# Mutating a minibinder against a cupin domain protein

The target was the (S)-ureidoglycine aminohydrolase cupin domain-containing protein from Pseudomonadota.

Target sequence: MNRHWTNGIAAFSATLMCVALSPVAAHAQAEVIKPIKITKPEINGSIFQRKGAVHEKKDGNATTDVVTFTSKDGGYQTGLYQSGPLHEVTKDYPYNEFLYFISGGVTLTSTDGSVMIVHAGEGVTIPRGWSGTYDTKGYTKLYVTYNPDDVKK

Starting binder sequence: DRIRADLERIAALLDRYFALAPGLTHAERRFKRRFFERFARVYAEQPEAFAGPVEEARGVPLDLEALGRFFDRLRDRLARVTGSNFSSVSFTAR

Co-folded model of the target and the binder:
Amino acid sequence: MNRHWTNGIAAFSATLMCVALSPVAAHAQAEVIKPIKITKPEINGSIFQRKGAVHEKKDGNATTDVVTFTSKDGGYQTGLYQSGPLHEVTKDYPYNEFLYFISGGVTLTSTDGSVMIVHAGEGVTIPRGWSGTYDTKGYTKLYVTYNPDDVKK
Amino acid sequence: DRIRADLERIAALLDRYFALAPGLTHAERRFKRRFFERFARVYAEQPEAFAGPVEEARGVPLDLEALGRFFDRLRDRLARVTGSNFSSVSFTAR
Repeated sequence: MNRHWTNGIAAFSATLMCVALSPVAAHAQAEVIKPIKITKPEINGSIFQRKGAVHEKKDGNATTDVVTFTSKDGGYQTGLYQSGPLHEVTKDYPYNEFLYFISGGVTLTSTDGSVMIVHAGEGVTIPRGWSGTYDTKGYTKLYVTYNPDDVKK
Repeated sequence: DRIRADLERIAALLDRYFALAPGLTHAERRFKRRFFERFARVYAEQPEAFAGPVEEARGVPLDLEALGRFFDRLRDRLARVTGSNFSSVSFTAR
């Protein structure tokens, strides 16, 4: 049979023995929560060819974003992102973001003039509300973002 | 199929909004796409809850102010449907 439902499924199967009544309830359990892996080939760049990758061009800079997980409440995301060279002035960074640079890196200059250089193999958190400049010759990063406003209150 | 066509139409409106707002940073665009992705998932599960906004999308004028107001209204509907706040998502504030 199949299914006209998007999230509920009734299956009628009998297993020999004793008590084959479980199939009736099993489809309420279709949402088994499982870990989500990013494999070494994906980290090394194969993920950016995935259907569903978001490719953009802005001011001659090409970027690709691949979200690998989004929490149900939408407040938590993980993914991979690559960018060509970029200089941006940022005001009020919109979310908390942890970044780990797989290749390339970034120079972050805060509004008080302080400078932080983050290389490949290093991580940095840009807190929500940060203002400054974001300079790079290009990079690939693994990221985690959190925005408390997306979480149900 | 109909849900996919609706989502493609609204995604195209978002792309047009980005084209008309060249001052948005990459992070700001990622943040607004994150909102759209959340809308898309919820719309696929509860399409009837968005009938008004989805019909409105068919006729939104293709200018920055009209698109911004449309996405702010879509955000407000998504907030009501999900119980989530979304107060930091704005398409009309600077």

All structures and binding outcomes here were computed rather than measured.

1. The first round changed the binder's H to W at position 26 and R to K at position 33. H26 had hydrogen-bonded to target E88, and R33 had touched target V54 and paired with E56. With these mutations, predicted affinity stayed about where it was, and the starting design remained the baseline. W26 packed more widely but lost the side-chain hydrogen bond, while K33 kept the salt bridge, suggesting that lysine could supply the charge.

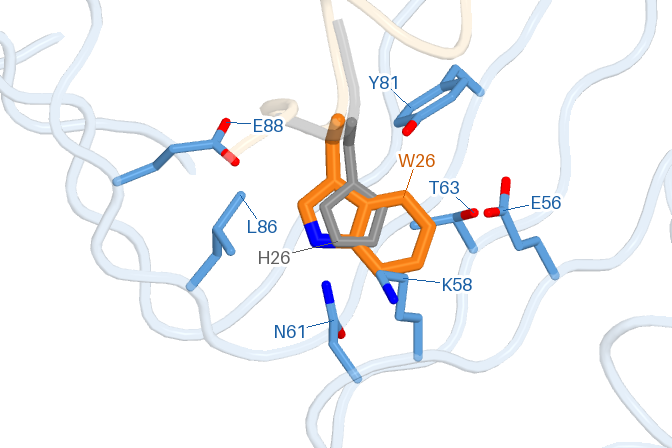
H26W near target K58, T63 and E88, with the old side chain (overlaid on the new pose) gray, the new one orange and target residues blue. In every panel, a dashed line is a polar contact in that particular model; the text follows the consensus of the predictions, so the two can differ.

2. Next came R to Y at position 30 and G to D at position 83. R30 had formed salt bridges with target D65 and E97; G83 had grazed target K152 and K153. The predicted binding call was a loss. D83 gained contact with both lysines, but Y30 only brushed the target in a shifted pose. The missing salt bridges probably outweighed the gain.

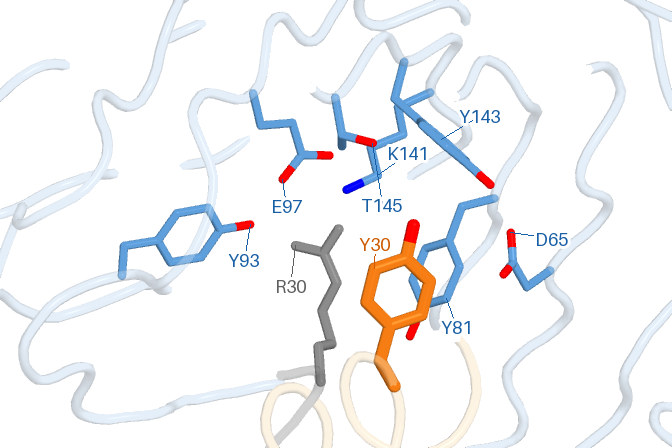
R30Y near target D65, Y81 and E97.

3. This round paired F to M at position 18 with A to E at position 27. F18 had no consistent partner, and A27 had rested on target Y93 and P94. Here the mutations kept predicted binding roughly steady and were not retained. E27 paired with target K141 but approached target E97, so attraction and repulsion may have cancelled.

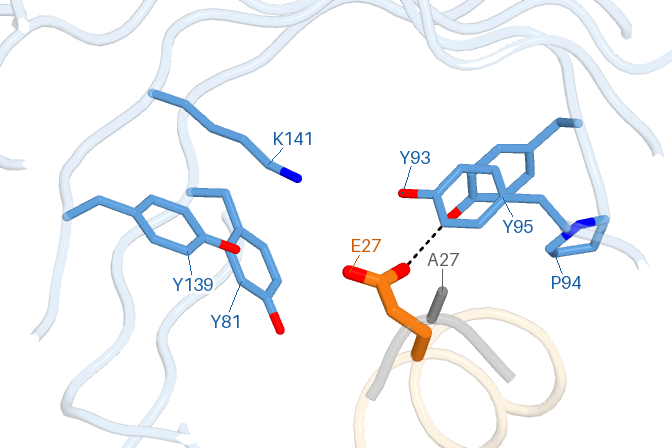
A27E near target Y93, Y95 and K141.

4. H to R at position 26 and R to I at position 33 replaced partners of target E88 and E56, respectively. Under these mutations, the modelled interface became weaker. R26 formed a salt bridge with target E88, but I33 touched only target W5. Losing the charge at position 33 was the likelier cause.

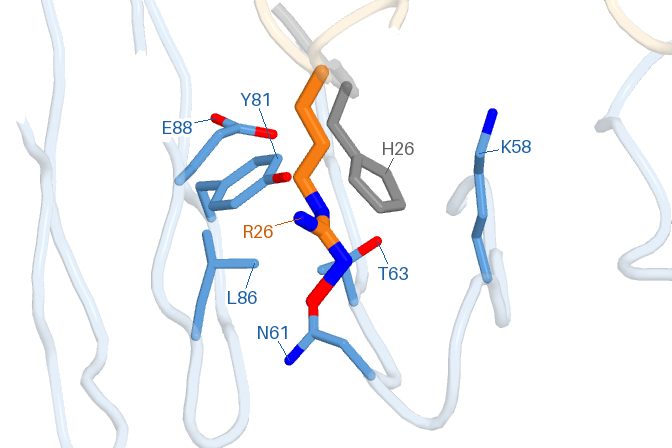
H26R near target N61, Y81 and E88, with the old binder overlaid on the new pose.

5. F to L at position 18 came with S to A at position 84, where serine had hydrogen-bonded to the backbone of target D150. As far as predicted binding went, the pair was beneficial, and this design became the baseline. A84 packed against target D150, and L18 lightly touched target E56 and K58. Either smaller side chain may have eased the fit.

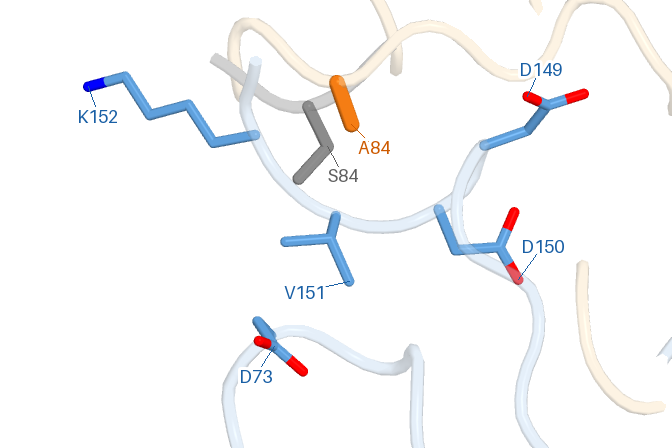
S84A near target D149, D150 and V151.

6. The mutations were R to W at position 33 and R to H at position 38. R33 had paired with target E56, and R38 had bonded to the target backbone at D73 and D150. With both replaced, predicted affinity fell sharply. The binder shifted, leaving W33 against target W5 and H38 against target D150. Ring packing apparently could not replace the arginines' polar bonds.

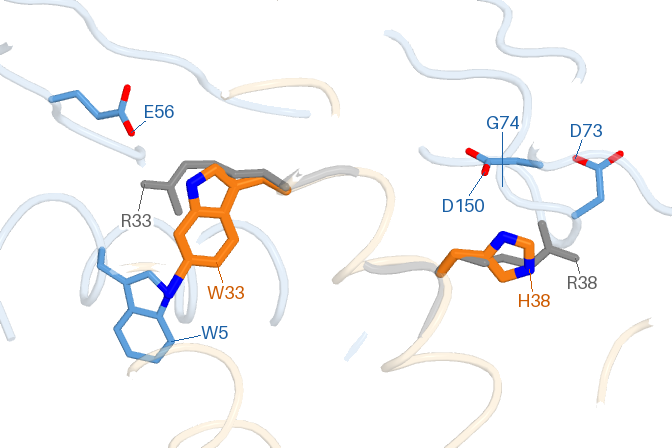
R33W and R38H near target W5, E56, D73 and D150, with the old binder overlaid on the new pose.

7. R to M at position 33 again replaced a partner of target E56, while E to S at position 37 shortened a residue that had grazed target Q77. The computed result was a large loss of binding. In a shifted pose, S37 had no lasting contact, and M33 still touched target V54 but made no salt bridge. Length without charge seemed insufficient.

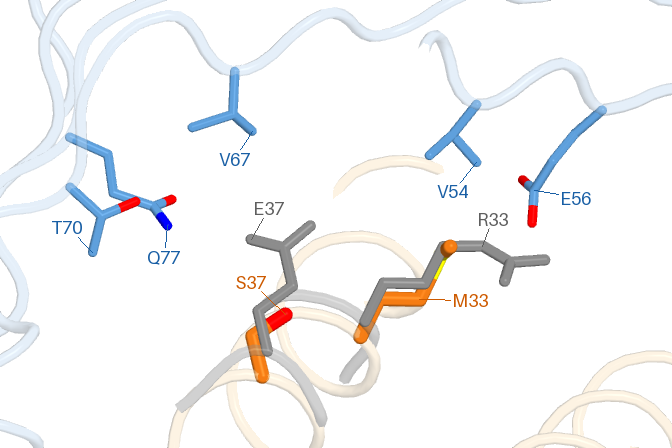
R33M and E37S near target V54, E56 and Q77.

8. This round changed H to N at position 26 and F to M at position 86. H26 had lain among target Y81, L86, E88 and Y134, and binder F86 against target D150. Here the mutations raised predicted binding, and both entered the baseline. The pose moved: N26 hydrogen-bonded to target N61, M86 made little contact, and binder R38 paired with target D149. A small polar residue at 26 may have let the binder settle better.

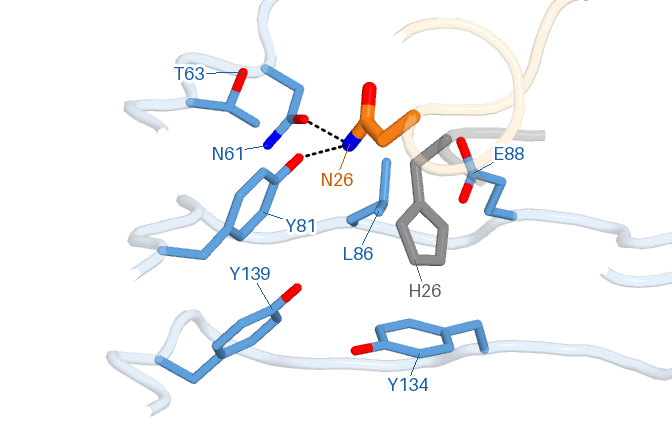
H26N near target N61, Y81 and E88.

9. F to Q at position 31 accompanied M to F at position 86. F31 had rested on target P94 and Y95, and M86 had skimmed target D150. Under these mutations, the modelled interface became stronger, giving a new baseline. Q31 kept the same partners, while F86 packed against target D150 and formed a backbone hydrogen bond with target D149. Either firmer loop contact or the more polar residue at 31 could have helped.

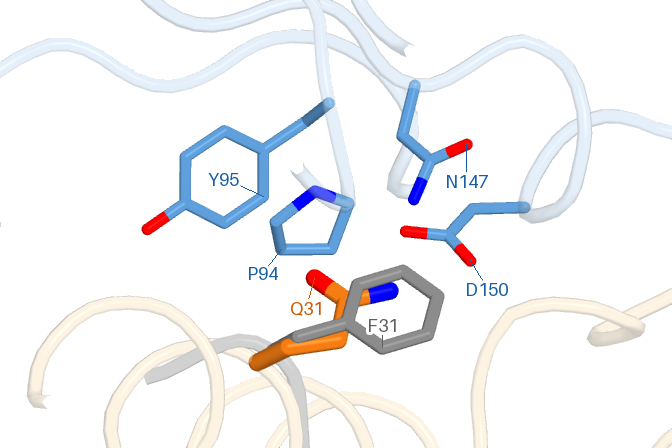
F31Q near target P94, Y95 and N147.

10. Q to A at position 31 and F to L at position 86 altered those same contacts. For predicted binding, the pair was detrimental. A31 reached target P94 but not Y95, and the binder's L86 lacked the backbone bond to target D149. Both side chains may have been too small to hold the earlier arrangement.

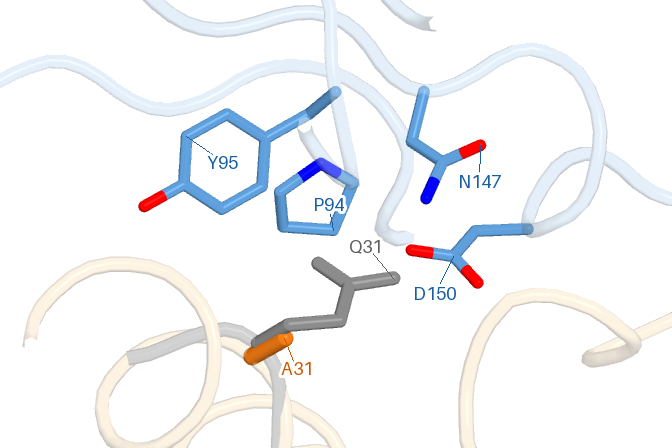
Q31A near target P94 and Y95.

11. Next were R to P at position 34 and A to V at position 84. R34 had hydrogen-bonded to target Q77, Y143 and T145; A84 had touched target D150 and V151. With these mutations, predicted affinity dropped steeply. The binder moved, P34 retaining only packing against target Q77, and V84 only against target D150. Proline cannot donate hydrogen bonds and probably also distorted the binder's second helix.

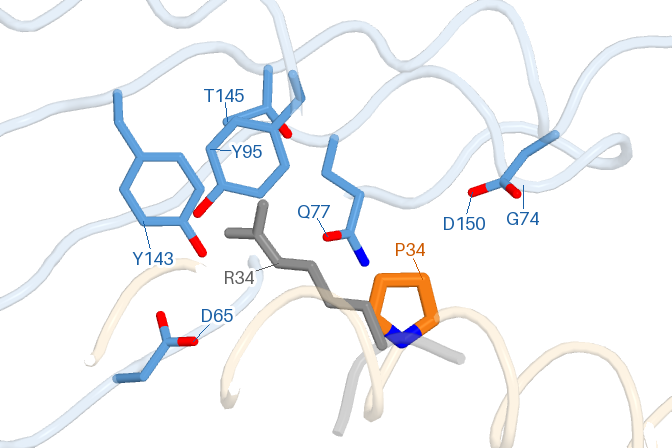
R34P near target Q77, Y143 and T145.

12. R to Y at position 30 was combined with A to E at position 84. R30 had bridged target D65 and E97, and A84 had sat against target D150. The predicted binding call was a large loss. No reliable pose emerged, so contacts could not explain it. Removing salt bridges while placing a negative charge beside an aspartate was a plausible cause.

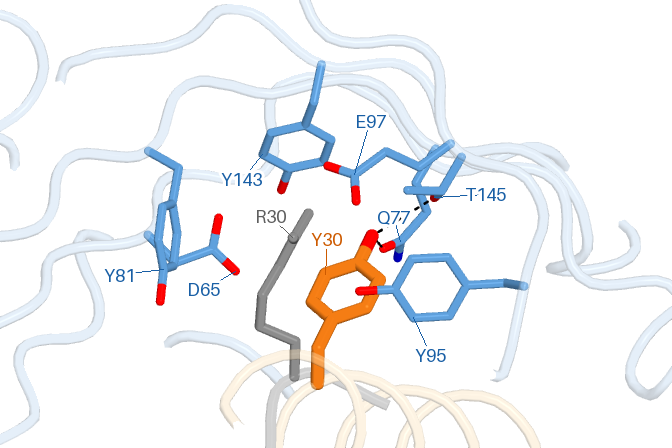
R30Y with target D65, Y81 and E97.

13. The mutations were N to H at position 26 and S to Y at position 88. N26 had hydrogen-bonded to target Y81 in the baseline, and binder S88 to target D149. Here the pair lowered predicted binding. H26 regained its earlier packing, and Y88 bonded to target N147 and D150, but binder F86 lost its contacts. Tyrosine may have crowded the loop, or histidine may have undone the gain of round 8.

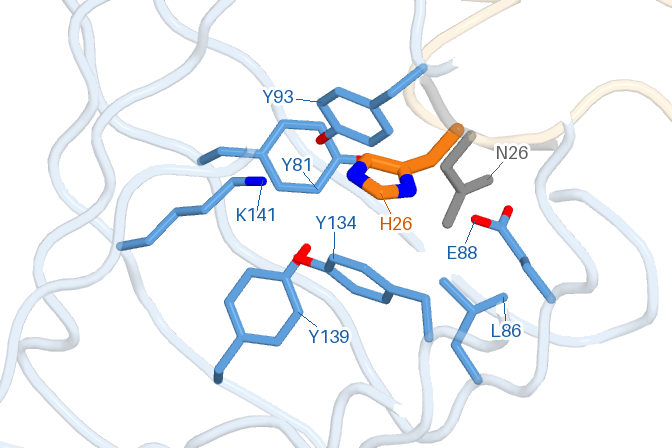
N26H near target Y81, L86, E88 and Y134.

14. R to F at position 38 came with T to M at position 82. R38 had bonded to the target backbone at D73 and D150, whereas T82 had only brushed target K152. Under these mutations, the interface was predicted to become much weaker. The binder could not be placed reliably, leaving the cause uncertain, though phenylalanine's ring could not have supplied arginine's hydrogen bonds.

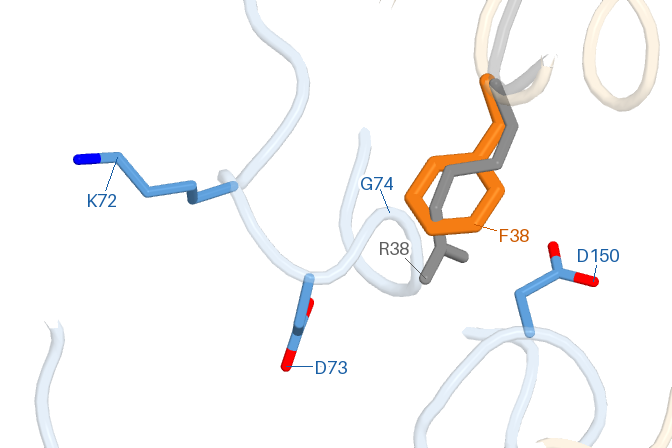
R38F near target D73, G74 and D150, with the variant overlaid on the baseline pose.

15. This round changed Q to V at position 31, beside target P94 and Y95, and R to E at position 33, opposite target E56. As far as predicted binding went, the pair was highly detrimental. V31 kept both packing partners, but E33 set one negative charge against another. Repulsion in place of a salt bridge probably dominated.

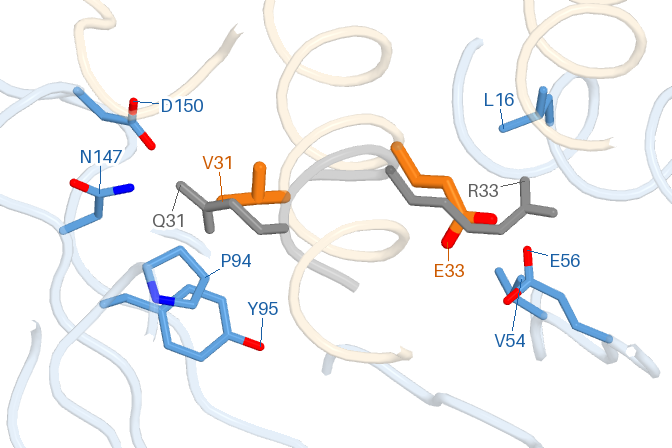
R33E and Q31V near target V54, E56, P94 and Y95.

16. L to A at position 18 accompanied N to V at position 26. The old residues had bonded through their backbones to target K58 and E88, respectively, and the N26 side chain to target Y81. With these mutations, predicted affinity fell. Both backbone bonds survived, but V26 could only lean against target Y81. The lost hydrogen bond may have mattered, as may leucine's bulk in the first helix.

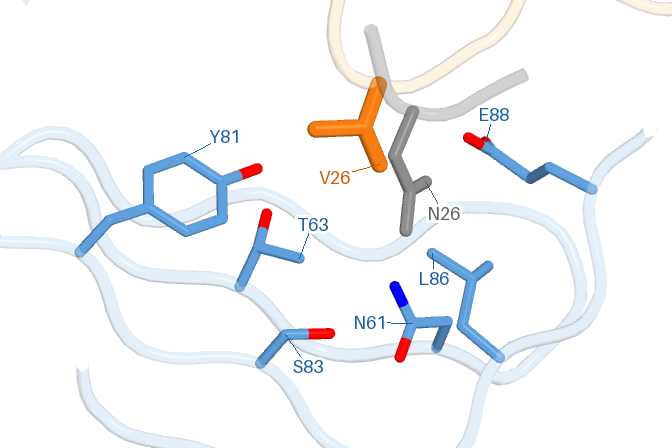
N26V near target N61, Y81 and E88.

17. R to W at position 30 and R to S at position 38 replaced the arginines that had engaged target D65 and E97, and target D73 and D150. The computed result was a large loss of binding. W30 packed broadly and hydrogen-bonded to target D65, while S38 scarcely reached target D150. Added surface apparently could not make up for lost charge and reach.

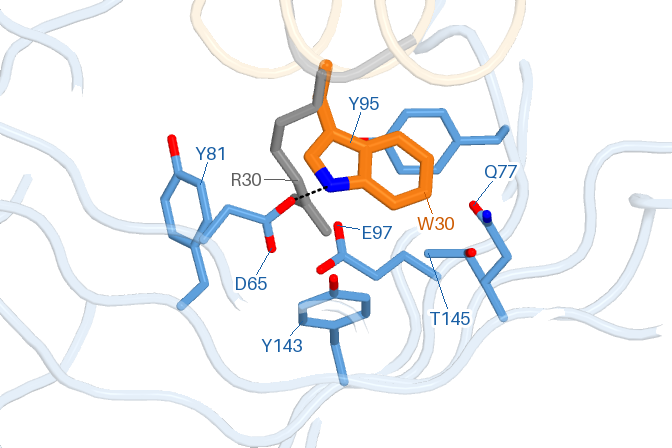
R30W near target D65, Y95, E97 and Y143.

The best design was the baseline from round 9, predicted to bind far better than the start and with a confidently modelled interface. It carried F to L at position 18, H to N at position 26, F to Q at position 31 and S to A at position 84.

Final binder sequence: DRIRADLERIAALLDRYLALAPGLTNAERRQKRRFFERFARVYAEQPEAFAGPVEEARGVPLDLEALGRFFDRLRDRLARVTGANFSSVSFTAR

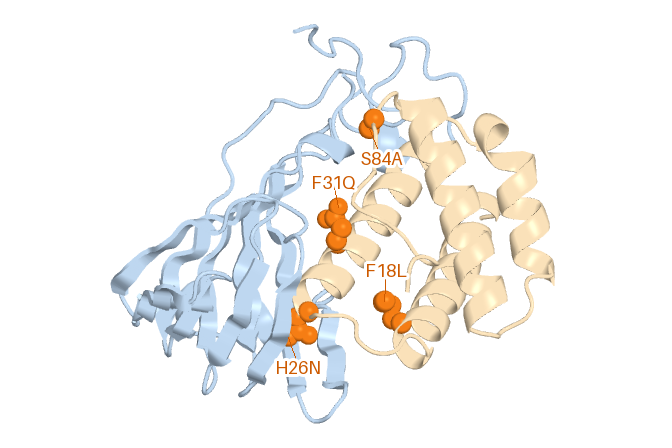
The final complex, with the target pale blue, the binder pale orange and side chains that differ from the start as orange spheres.

Because mutations came in pairs, preferences at single positions remained inferences. Above all, the predictions favored arginines along the binder's second helix: R30 for target D65 and E97, R33 for target E56, R34 for target Q77, Y143 and T145, and R38 for the target backbone at D73 and D150. Lysine appeared acceptable at 33, but every variant that put a neutral or acidic residue at one of these positions was predicted to bind less well.

Around that core, the predictions favored a small polar residue at binder position 26, glutamine at 31 against target P94 and Y95, and leucine at 18. In the binder's terminal loop, they favored A84, F86 and S88 lying along target D149 to V151. They disfavored trading the arginines for aromatic bulk, placing proline in the helix, and setting acidic side chains against the target's own.